Biochemist: The target is the outer membrane lipoprotein Blc from Paraperlucidibaca.

Target sequence: MRWLLLSLTVLMAACSSHPPIRTEAQVDIPRFMGDWHVHGHIPLLVDGEAYNQLERYRFEAPNIVHTTFQFNDGSPSGPLKTYTPTGYVDLASGGGVWGMQFLWPFKAEYRIVYVDADYSETIIGRSARDLVWIMSRSPSITDADYQRLLAMVKAEGYDVGQVRRVVE

Starting minibinder: QEEYIDISFSEAFEMFDFFKEFLKKNGISPDFLFSGFDEDDEEFQKIFREFLKAFKKYARDNGLSDFDFDDLLEQ

Modelled complex:
């Protein structure tokens, strides 16, 4: 019995594929709700030409967030694309780890890497470093603030050359 | 202990857009899955398995991640 548990322990440790990423230990989920304007992202196929990119969060229950992800495609007045996945908050994590679900039973890891004390700016990331969102409550961001947040992204092991700044 | 399959955001967006087109192509109302998240529903399970088969082929043909959901197809 013990040697079987040791074998399982070794096997699970060997399956770790990504270095740990900073994750906020405690997040006031009600304060995190509302609108977040995306100022920087790693382009995906769907949002590579995104303008006015917005994340909107409204909680339904302590562990369930209704999300709206929207942007104008191709130009500032381009067609509006909207997605409404459900965010499942891992309450045991302290609120910094969510699973974003577009379709059952699939979830995408979503981590609040950083949120400031005023809940006015935030960095969202993933263990794989294949996605990052630099966001604030304002539709615009100063160059100094953007570069400060981008330096935090770099410190977490992202290739910041892949981060596209979203034009306001 | 919630059982789920981890995917990237790139995969999630592609899968969801493909799912919407799959429902449309097969004459299935998009409301089907919102009202039919009953894993005991035989019609839901049949449609979901056909979707997964179609998406697995699509993902392979388009060089998307080769995540494995054969356990879901087995059911």
């Amino acid at each position: 019995m013990r040697w079987l548990l040791l074998s399982l322990t070794v096997l699970m440790a060997a399956c770790s594929s990504h270095p740990p990423i900073r994750t906020e230990a405690q997040v006031d989920i009600p304060r995190f709700m509302g609108d977040w304007h995306v100022h920087g992202h790693i382009p995906l196929l769907v949002d590579g030409e995104a303008y006015n990119q917005l994340e909107r969060y409204r909680f339904e229950a302590p562990n369930i967030v209704h999300t709206t992800f929207q942007f104008n495609d191709g130009s500032p007045s381009g067609p509006l694309k909207t997605y409404t996945p459900t965010g499942y908050v891992d309450l045991a994590s302290g609120g910094g780890v969510w699973g974003m679900q577009f379709l059952w039973p699939f979830k995408a890891e979503y981590r609040i890497v950083y949120v400031d004390a005023d809940y006015s700016e935030t960095i969202i990331g993933r263990s794989a470093r294949d996605l990052v969102w630099i966001m604030s409550r304002s539709p615009s961001i100063t160059d100094a603030d953007y570069q400060r947040l981008l330096a935090m992204v770099k410190a977490e092991g992202y290739d910041v050359g892949q981060v596209r700044r979203v034009v306001e | 202990q919630e059982e789920y399959i981890d995917i990237s955001f790139s995969e999630a967006f592609e899968m969801f857009d493909f799912f919407k087109e799959f429902l449309k192509k097969n004459g299935i109302s998009p409301d089907f899955l919102f009202s039919g998240f009953d894993e005991d529903d035989e019609e839901f399970q049949k449609i979901f398995r056909e979707f997964l088969k179609a998406f697995k082929k699509y993902a392979r043909d388009n060089g998307l991640s080769d995540f494995d959901f054969d356990d879901l197809l087995e059911q």

Structural biologist: Every structure and change in binding here is a computational prediction, not an experimental observation.

Biochemist: What happens when the binder takes A12V, F13R and L72I?

Structural biologist: That is a large predicted loss, and no reliable complex emerges. In the starting design, F13 on the first helix nestles among target L44, V46, F69, Y83 and F102, while A12 touches target F102 and L72 meets target P105. A charged arginine probably suits that greasy patch poorly, though the other mutations may contribute.

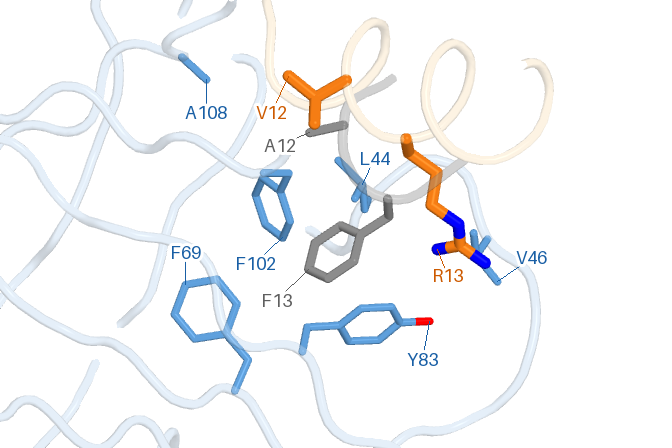
F13R and A12V near target L44, V46, F69, Y83 and F102, with old side chains gray, new ones orange and target residues blue. Throughout, dashed lines are the polar contacts of just the one model drawn; only those that persist from model to model count as bonds in the text.

Biochemist: And F48Q with F69M, on the starting binder?

Structural biologist: Predicted affinity decreases. On the second helix, F48 lies against target W104 and P105, but glutamine keeps only W104. Binder M69 still reaches target F106, and binder E2 gains a salt bridge to target K107. Losing the aromatic cover over the proline may outweigh that.

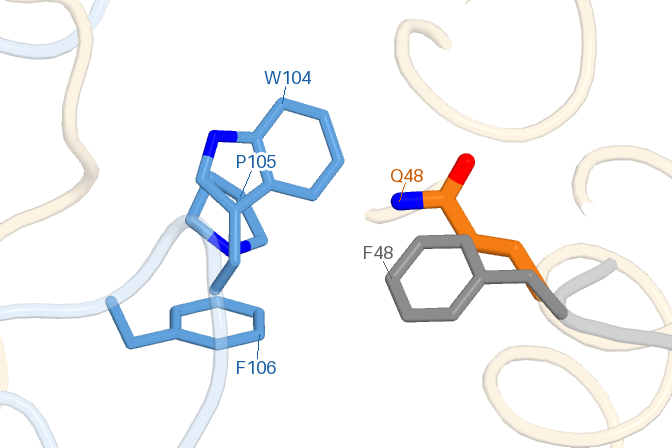
F48Q beside target W104, P105 and F106.

Biochemist: How about E14T, M15F and F37I?

Structural biologist: The mutant is predicted to weaken binding. M15 spans target L103 and F106, whereas phenylalanine holds only F106. Isoleucine at loop position 37 gives up target W104, and T14 loses a faint touch on target L45. Thinner packing around the target's 103–106 loop is a plausible cause.

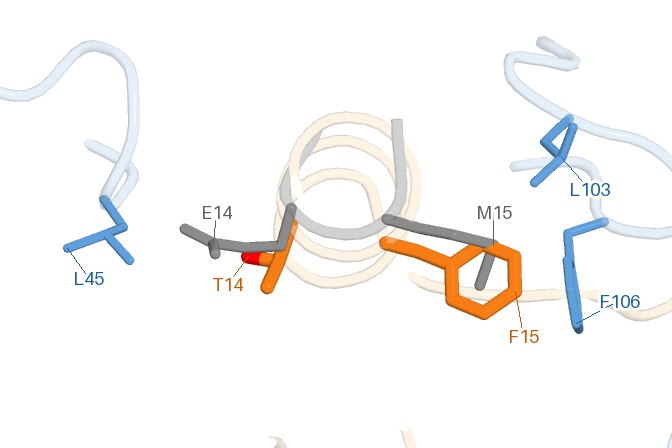
M15F and E14T with target L45, L103 and F106.

Biochemist: What do D17Y, F19H and L52V do?

Structural biologist: They are predicted to be strongly deleterious, leaving no trustworthy pose. Originally, D17 hydrogen-bonds to target Y83, F19 rests on target L103, and L52 on target F106. A more polar histidine and a shorter valine could erode that nonpolar packing, but I cannot separate the three effects.

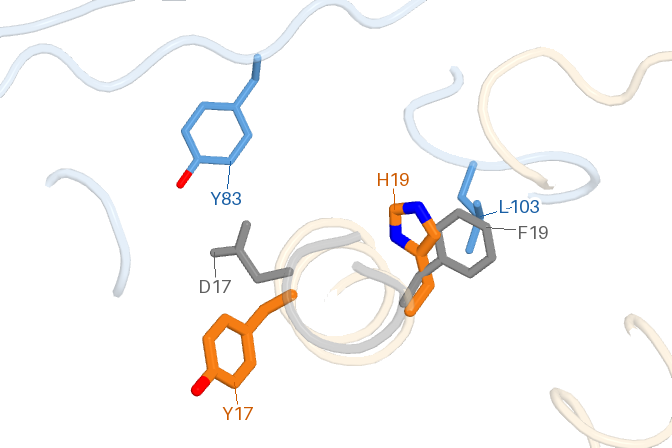
D17Y and F19H near target Y83 and L103.

Biochemist: Suppose the binder gets F9H, F13Y and F44Y.

Structural biologist: Predicted affinity drops sharply. F9 sits among target M100, F102, A108, Y110, R126, L131 and W133, and histidine retains only A108, R126 and L131. Binder Y13 keeps the old contacts, while binder Y44 leaves target W104. I suspect the smaller, more polar ring at 9 fills its largely hydrophobic pocket badly.

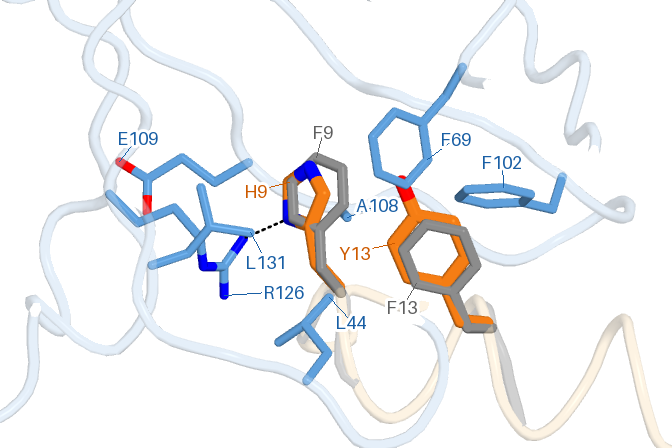
F9H and F13Y among target L44, F69, F102, A108, R126 and L131.

Biochemist: What about Y4D and I7L in the N-terminal loop?

Structural biologist: A predicted loss, so the starting design remains the running best. Y4 leans on target K107, and aspartate makes no lasting contact. L7 preserves isoleucine's packing on target F106 and its hydrogen bonds to target K107 and R126, but binder I5 loses a backbone bond to target P105. The tyrosine may help hold this stretch in place.

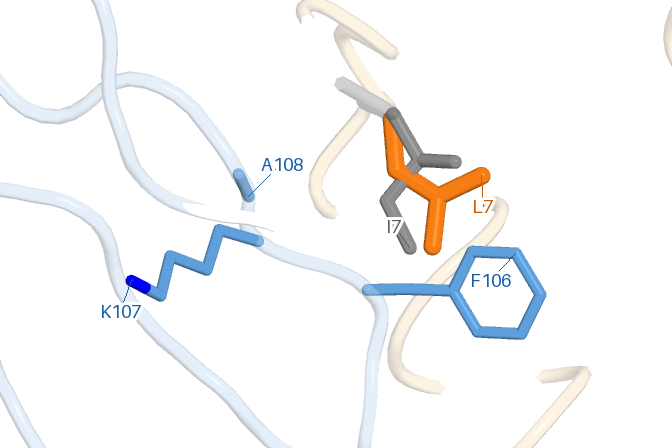
I7L next to target F106, K107 and A108.

Biochemist: And D6E together with L33R?

Structural biologist: This pair is predicted to strengthen binding and becomes the running best. D6 only grazes the target, but the longer glutamate forms a salt bridge with target R126 and a hydrogen bond to the backbone of target E109, despite that residue's like charge. R33 has no stable contact, though neighboring binder F34 now packs against target L103 and W104. Either mutation could be responsible.

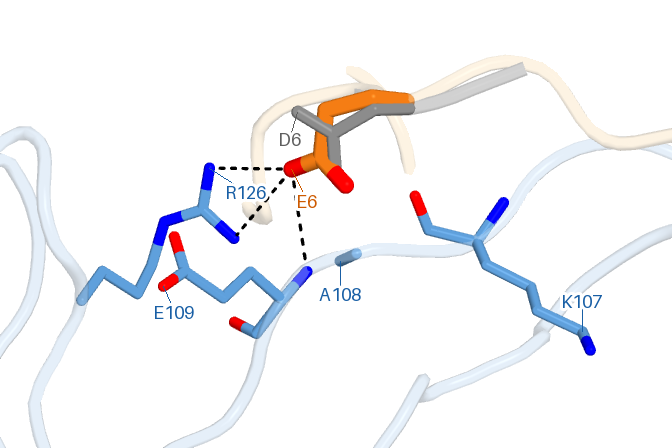
D6E with target K107, A108, E109 and R126.

Biochemist: Keeping those two, what do I5S and M15L add?

Structural biologist: They are predicted to be deleterious. L15 keeps methionine's partners, and S5 still engages target F106 and K107, but its backbone bond to target P105 disappears. The binder shifts, and its E6 loses both the salt bridge and the hydrogen bond. New contacts from binder Y4 apparently do not compensate.

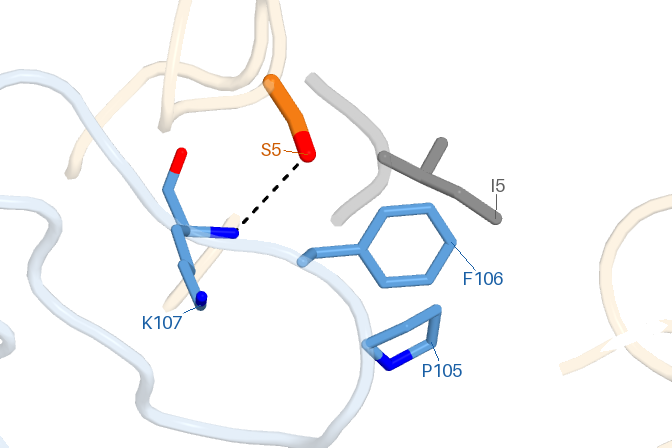
I5S near target P105, F106 and K107, with the old binder laid onto the new pose.

Biochemist: How does the running best take E3R and I5E?

Structural biologist: Binding is predicted to weaken greatly. Position 3 loses only marginal contacts, and E5 keeps the backbone bonds to target P105 and K107. However, a carboxylate now lies against target F106, and binder E6 loses its salt bridge to target R126. As with serine, a polar residue at 5 may unsettle this segment.

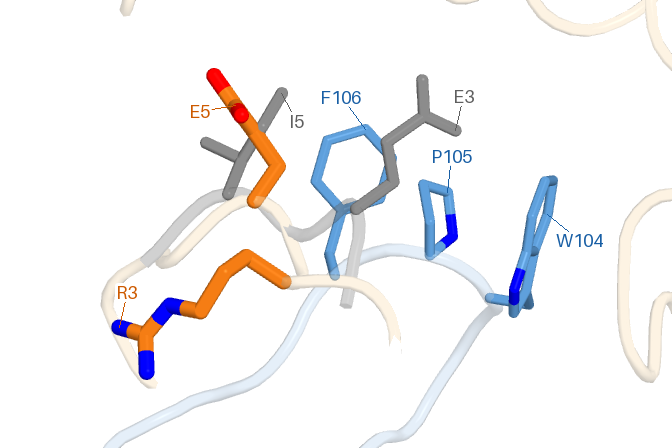
I5E and E3R beside target W104, P105 and F106.

Biochemist: What comes of E3K, F16W and D68A?

Structural biologist: The mutant is predicted to be neutral and is not carried forward. Tryptophan packs on target Y83 and F102 just as F16 does, suggesting room for a larger ring. Binder positions 3 and 68 make little or no target contact with either residue.

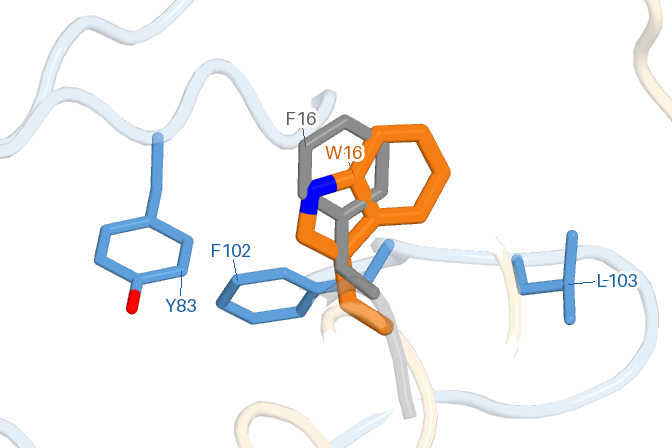
F16W with target Y83, F102 and L103.

Biochemist: And S10A with F13L?

Structural biologist: Predicted affinity is essentially unchanged, so the running best stays. Position 10 just brushes target L44 either way. L13 keeps target V46, F69, Y83 and F102 but releases L44, which binder F9 picks up. An aromatic ring therefore seems dispensable at 13 in this setting.

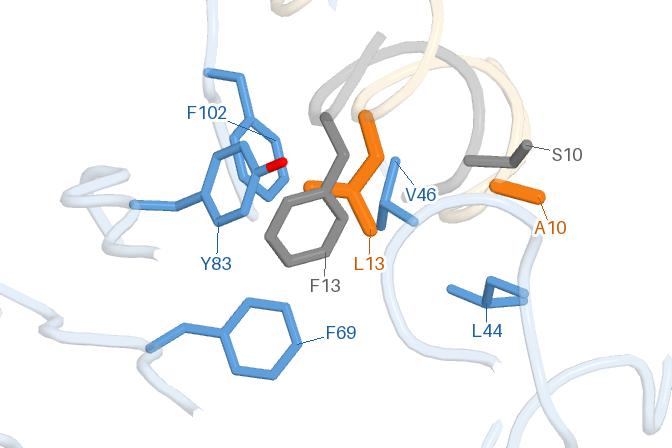
F13L and S10A near target L44, V46, F69, Y83 and F102.

Biochemist: What is the outcome for M15R, D17V and L52I?

Structural biologist: A large predicted loss. R15 holds target F106 but not L103, valine cannot make aspartate's hydrogen bond to target Y83, and I52 no longer reaches target F106. The pose moves, and binder E6 loses its polar links. Charge beside the hydrophobic loop may hurt, but several contacts go at once.

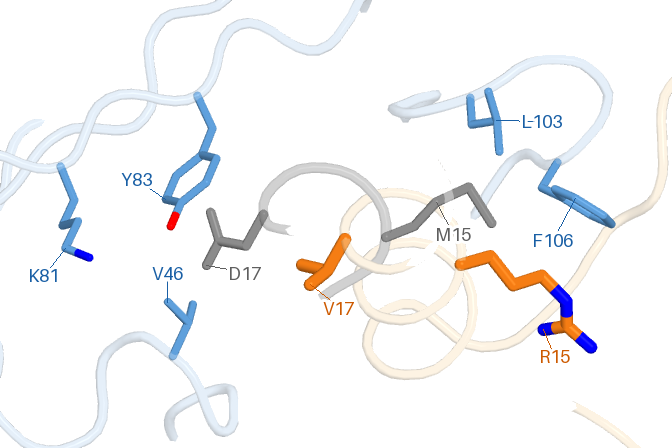
M15R and D17V with target V46, Y83, L103 and F106.

Biochemist: How do I7L, F16L and L72F fare?

Structural biologist: They are predicted to be beneficial, and all three join the running best. L72 had come to barely reach target P105, whereas phenylalanine covers both P105 and W104. L7 keeps target F106 and K107 but drops the hydrogen bond to R126. L16 retains target F102, while both it and binder D17 let go of target Y83. Binder F9, R33 and F51 gain target L44, L103 and F106, respectively, though F51 leaves L103. Better hydrophobic packing overall may explain the result.

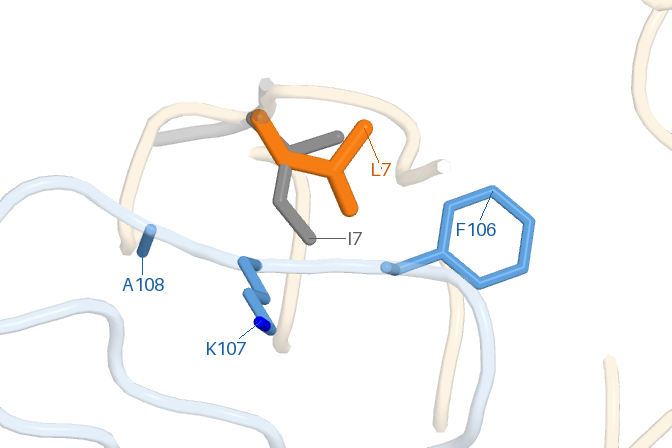
I7L against target F106, K107 and A108.

Biochemist: From there, what about L7I with D68A?

Structural biologist: Predicted affinity falls steeply. I7 restores the hydrogen bond to target R126, yet those new contacts of binder F9, R33 and F51 vanish. Position 68 stays off the target, and D68A was part of a neutral mutant earlier. That points to leucine's shape fitting better at 7 in this background, without proving it.

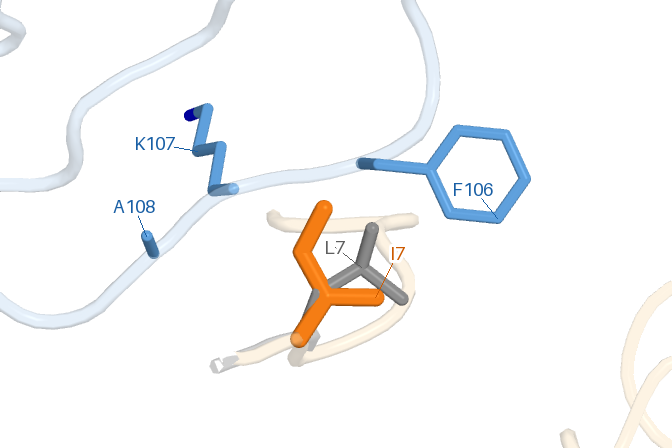
L7I alongside target F106, K107 and A108.

Biochemist: And L7F, F48V and F51I?

Structural biologist: These are predicted to be highly deleterious, with no dependable pose to inspect. In the running best, L7 and F51 both contact target F106, and F48 covers target W104 and P105. Extra bulk at 7 could crowd the site, while smaller side chains on the second helix could leave gaps.

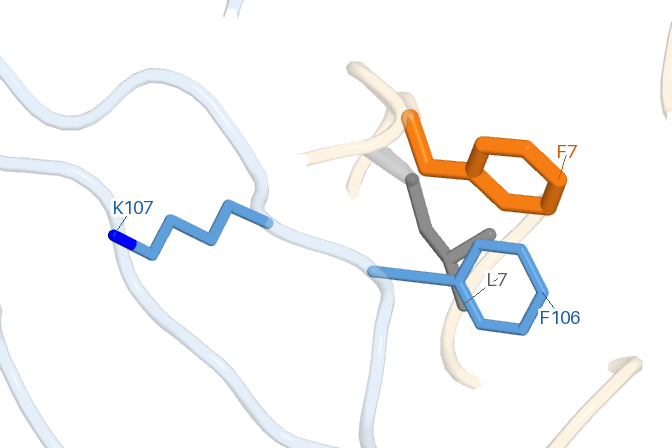
L7F beside target F106 and K107.

Biochemist: What if the mutations are Y4D, L7W and M15L?

Structural biologist: Binding is predicted to weaken severely, again without a credible complex. The changes remove the tyrosine on target K107 and alter two residues touching target F106. Tryptophan may be too large where the binder's backbone pairs with the target's, but Y4D and M15L each appeared in an earlier predicted loss too.

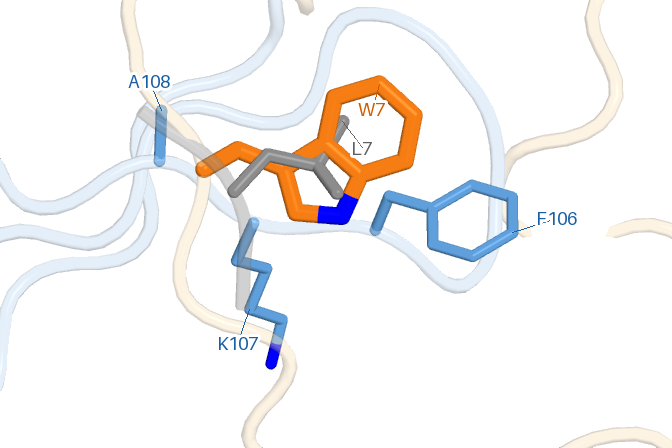
L7W near target F106, K107 and A108.

Biochemist: How about I5V and A12G?

Structural biologist: Predicted affinity decreases. V5 keeps both backbone bonds and target F106, but no longer packs on target P105. G12 scarcely touches target F102, where alanine's methyl group sat, and glycine may also loosen the helix. Binder L16 and D17 regain target Y83, while binder F9, R33 and F51 lose their recently acquired contacts.

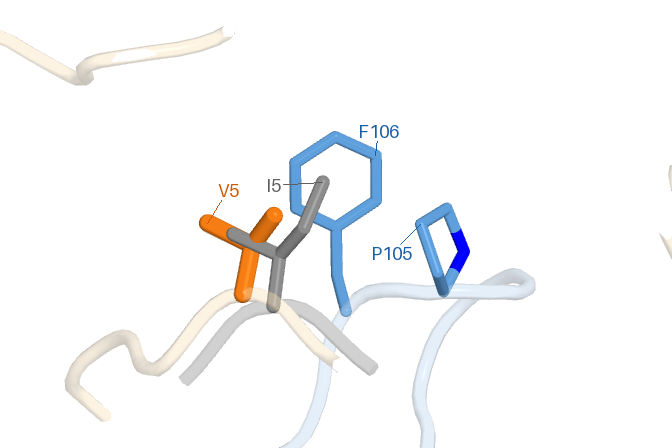
I5V with target P105 and F106.

Biochemist: And E3A with F13M?

Structural biologist: That gives a large predicted loss. Position 3 gives up only a glancing contact with target P105. Methionine keeps target F69, Y83 and F102 but loses both L44 and V46, whereas the earlier leucine kept V46. The binder shifts, and its F51 and F55 leave target F106. Hydrophobicity alone seems insufficient at 13, where shape probably matters too.

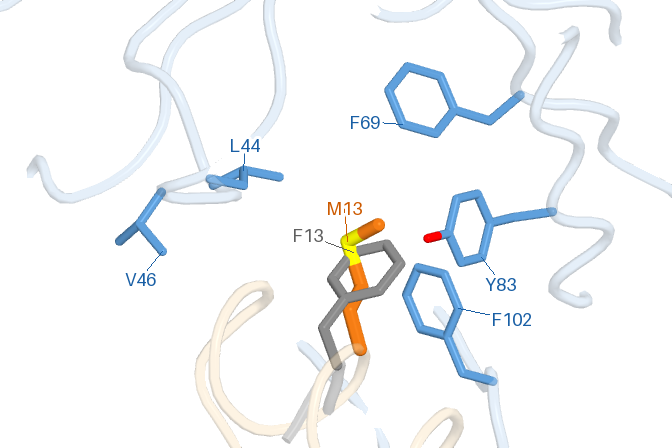
F13M among target L44, V46, F69, Y83 and F102.

Biochemist: Which design is best overall?

Structural biologist: The one carrying D6E, I7L, F16L, L33R and L72F. It shows a large predicted gain over the start, with a confidently modelled interface.

Final sequence: QEEYIELSFSEAFEMLDFFKEFLKKNGISPDFRFSGFDEDDEEFQKIFREFLKAFKKYARDNGLSDFDFDDFLEQ

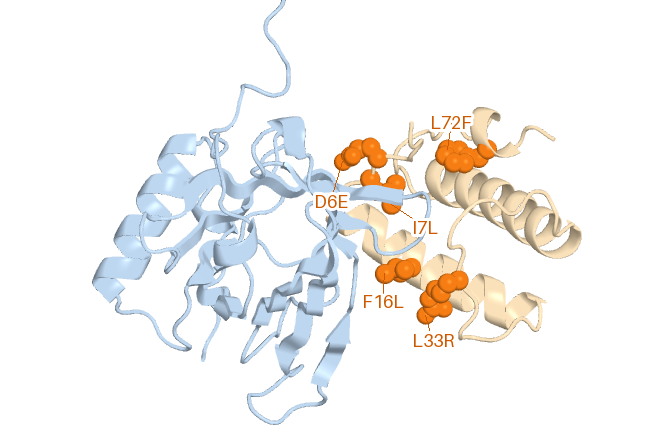
The whole final complex, with the target pale blue, the binder pale orange and side chains that differ from the start as orange spheres.

Biochemist: So what does this target want from a binder?

Structural biologist: The predictions favor a broad hydrophobic grip around the target's loop from F102 to F106. On the binder, that means phenylalanine at 9 in the pocket by target M100, Y110 and L131, phenylalanine or possibly leucine at 13, and alanine at 12. Binder M15, F19, F34, F37, F48, F51, F55, F69 and F72 wrap the loop, while position 16 seems to accept several hydrophobic sizes.

They also favor an N-terminal segment pairing its backbone with target P105 and K107, with tyrosine at 4, isoleucine at 5, glutamate at 6 reaching target R126, and leucine at 7 in the final background. Since mutations always came in groups, these individual preferences are inferences. The changes to avoid appear to be polar or charged residues at 5, 9, 13 and 15, large aromatics at 7, and smaller replacements for the rings that cover target W104, P105 and F106.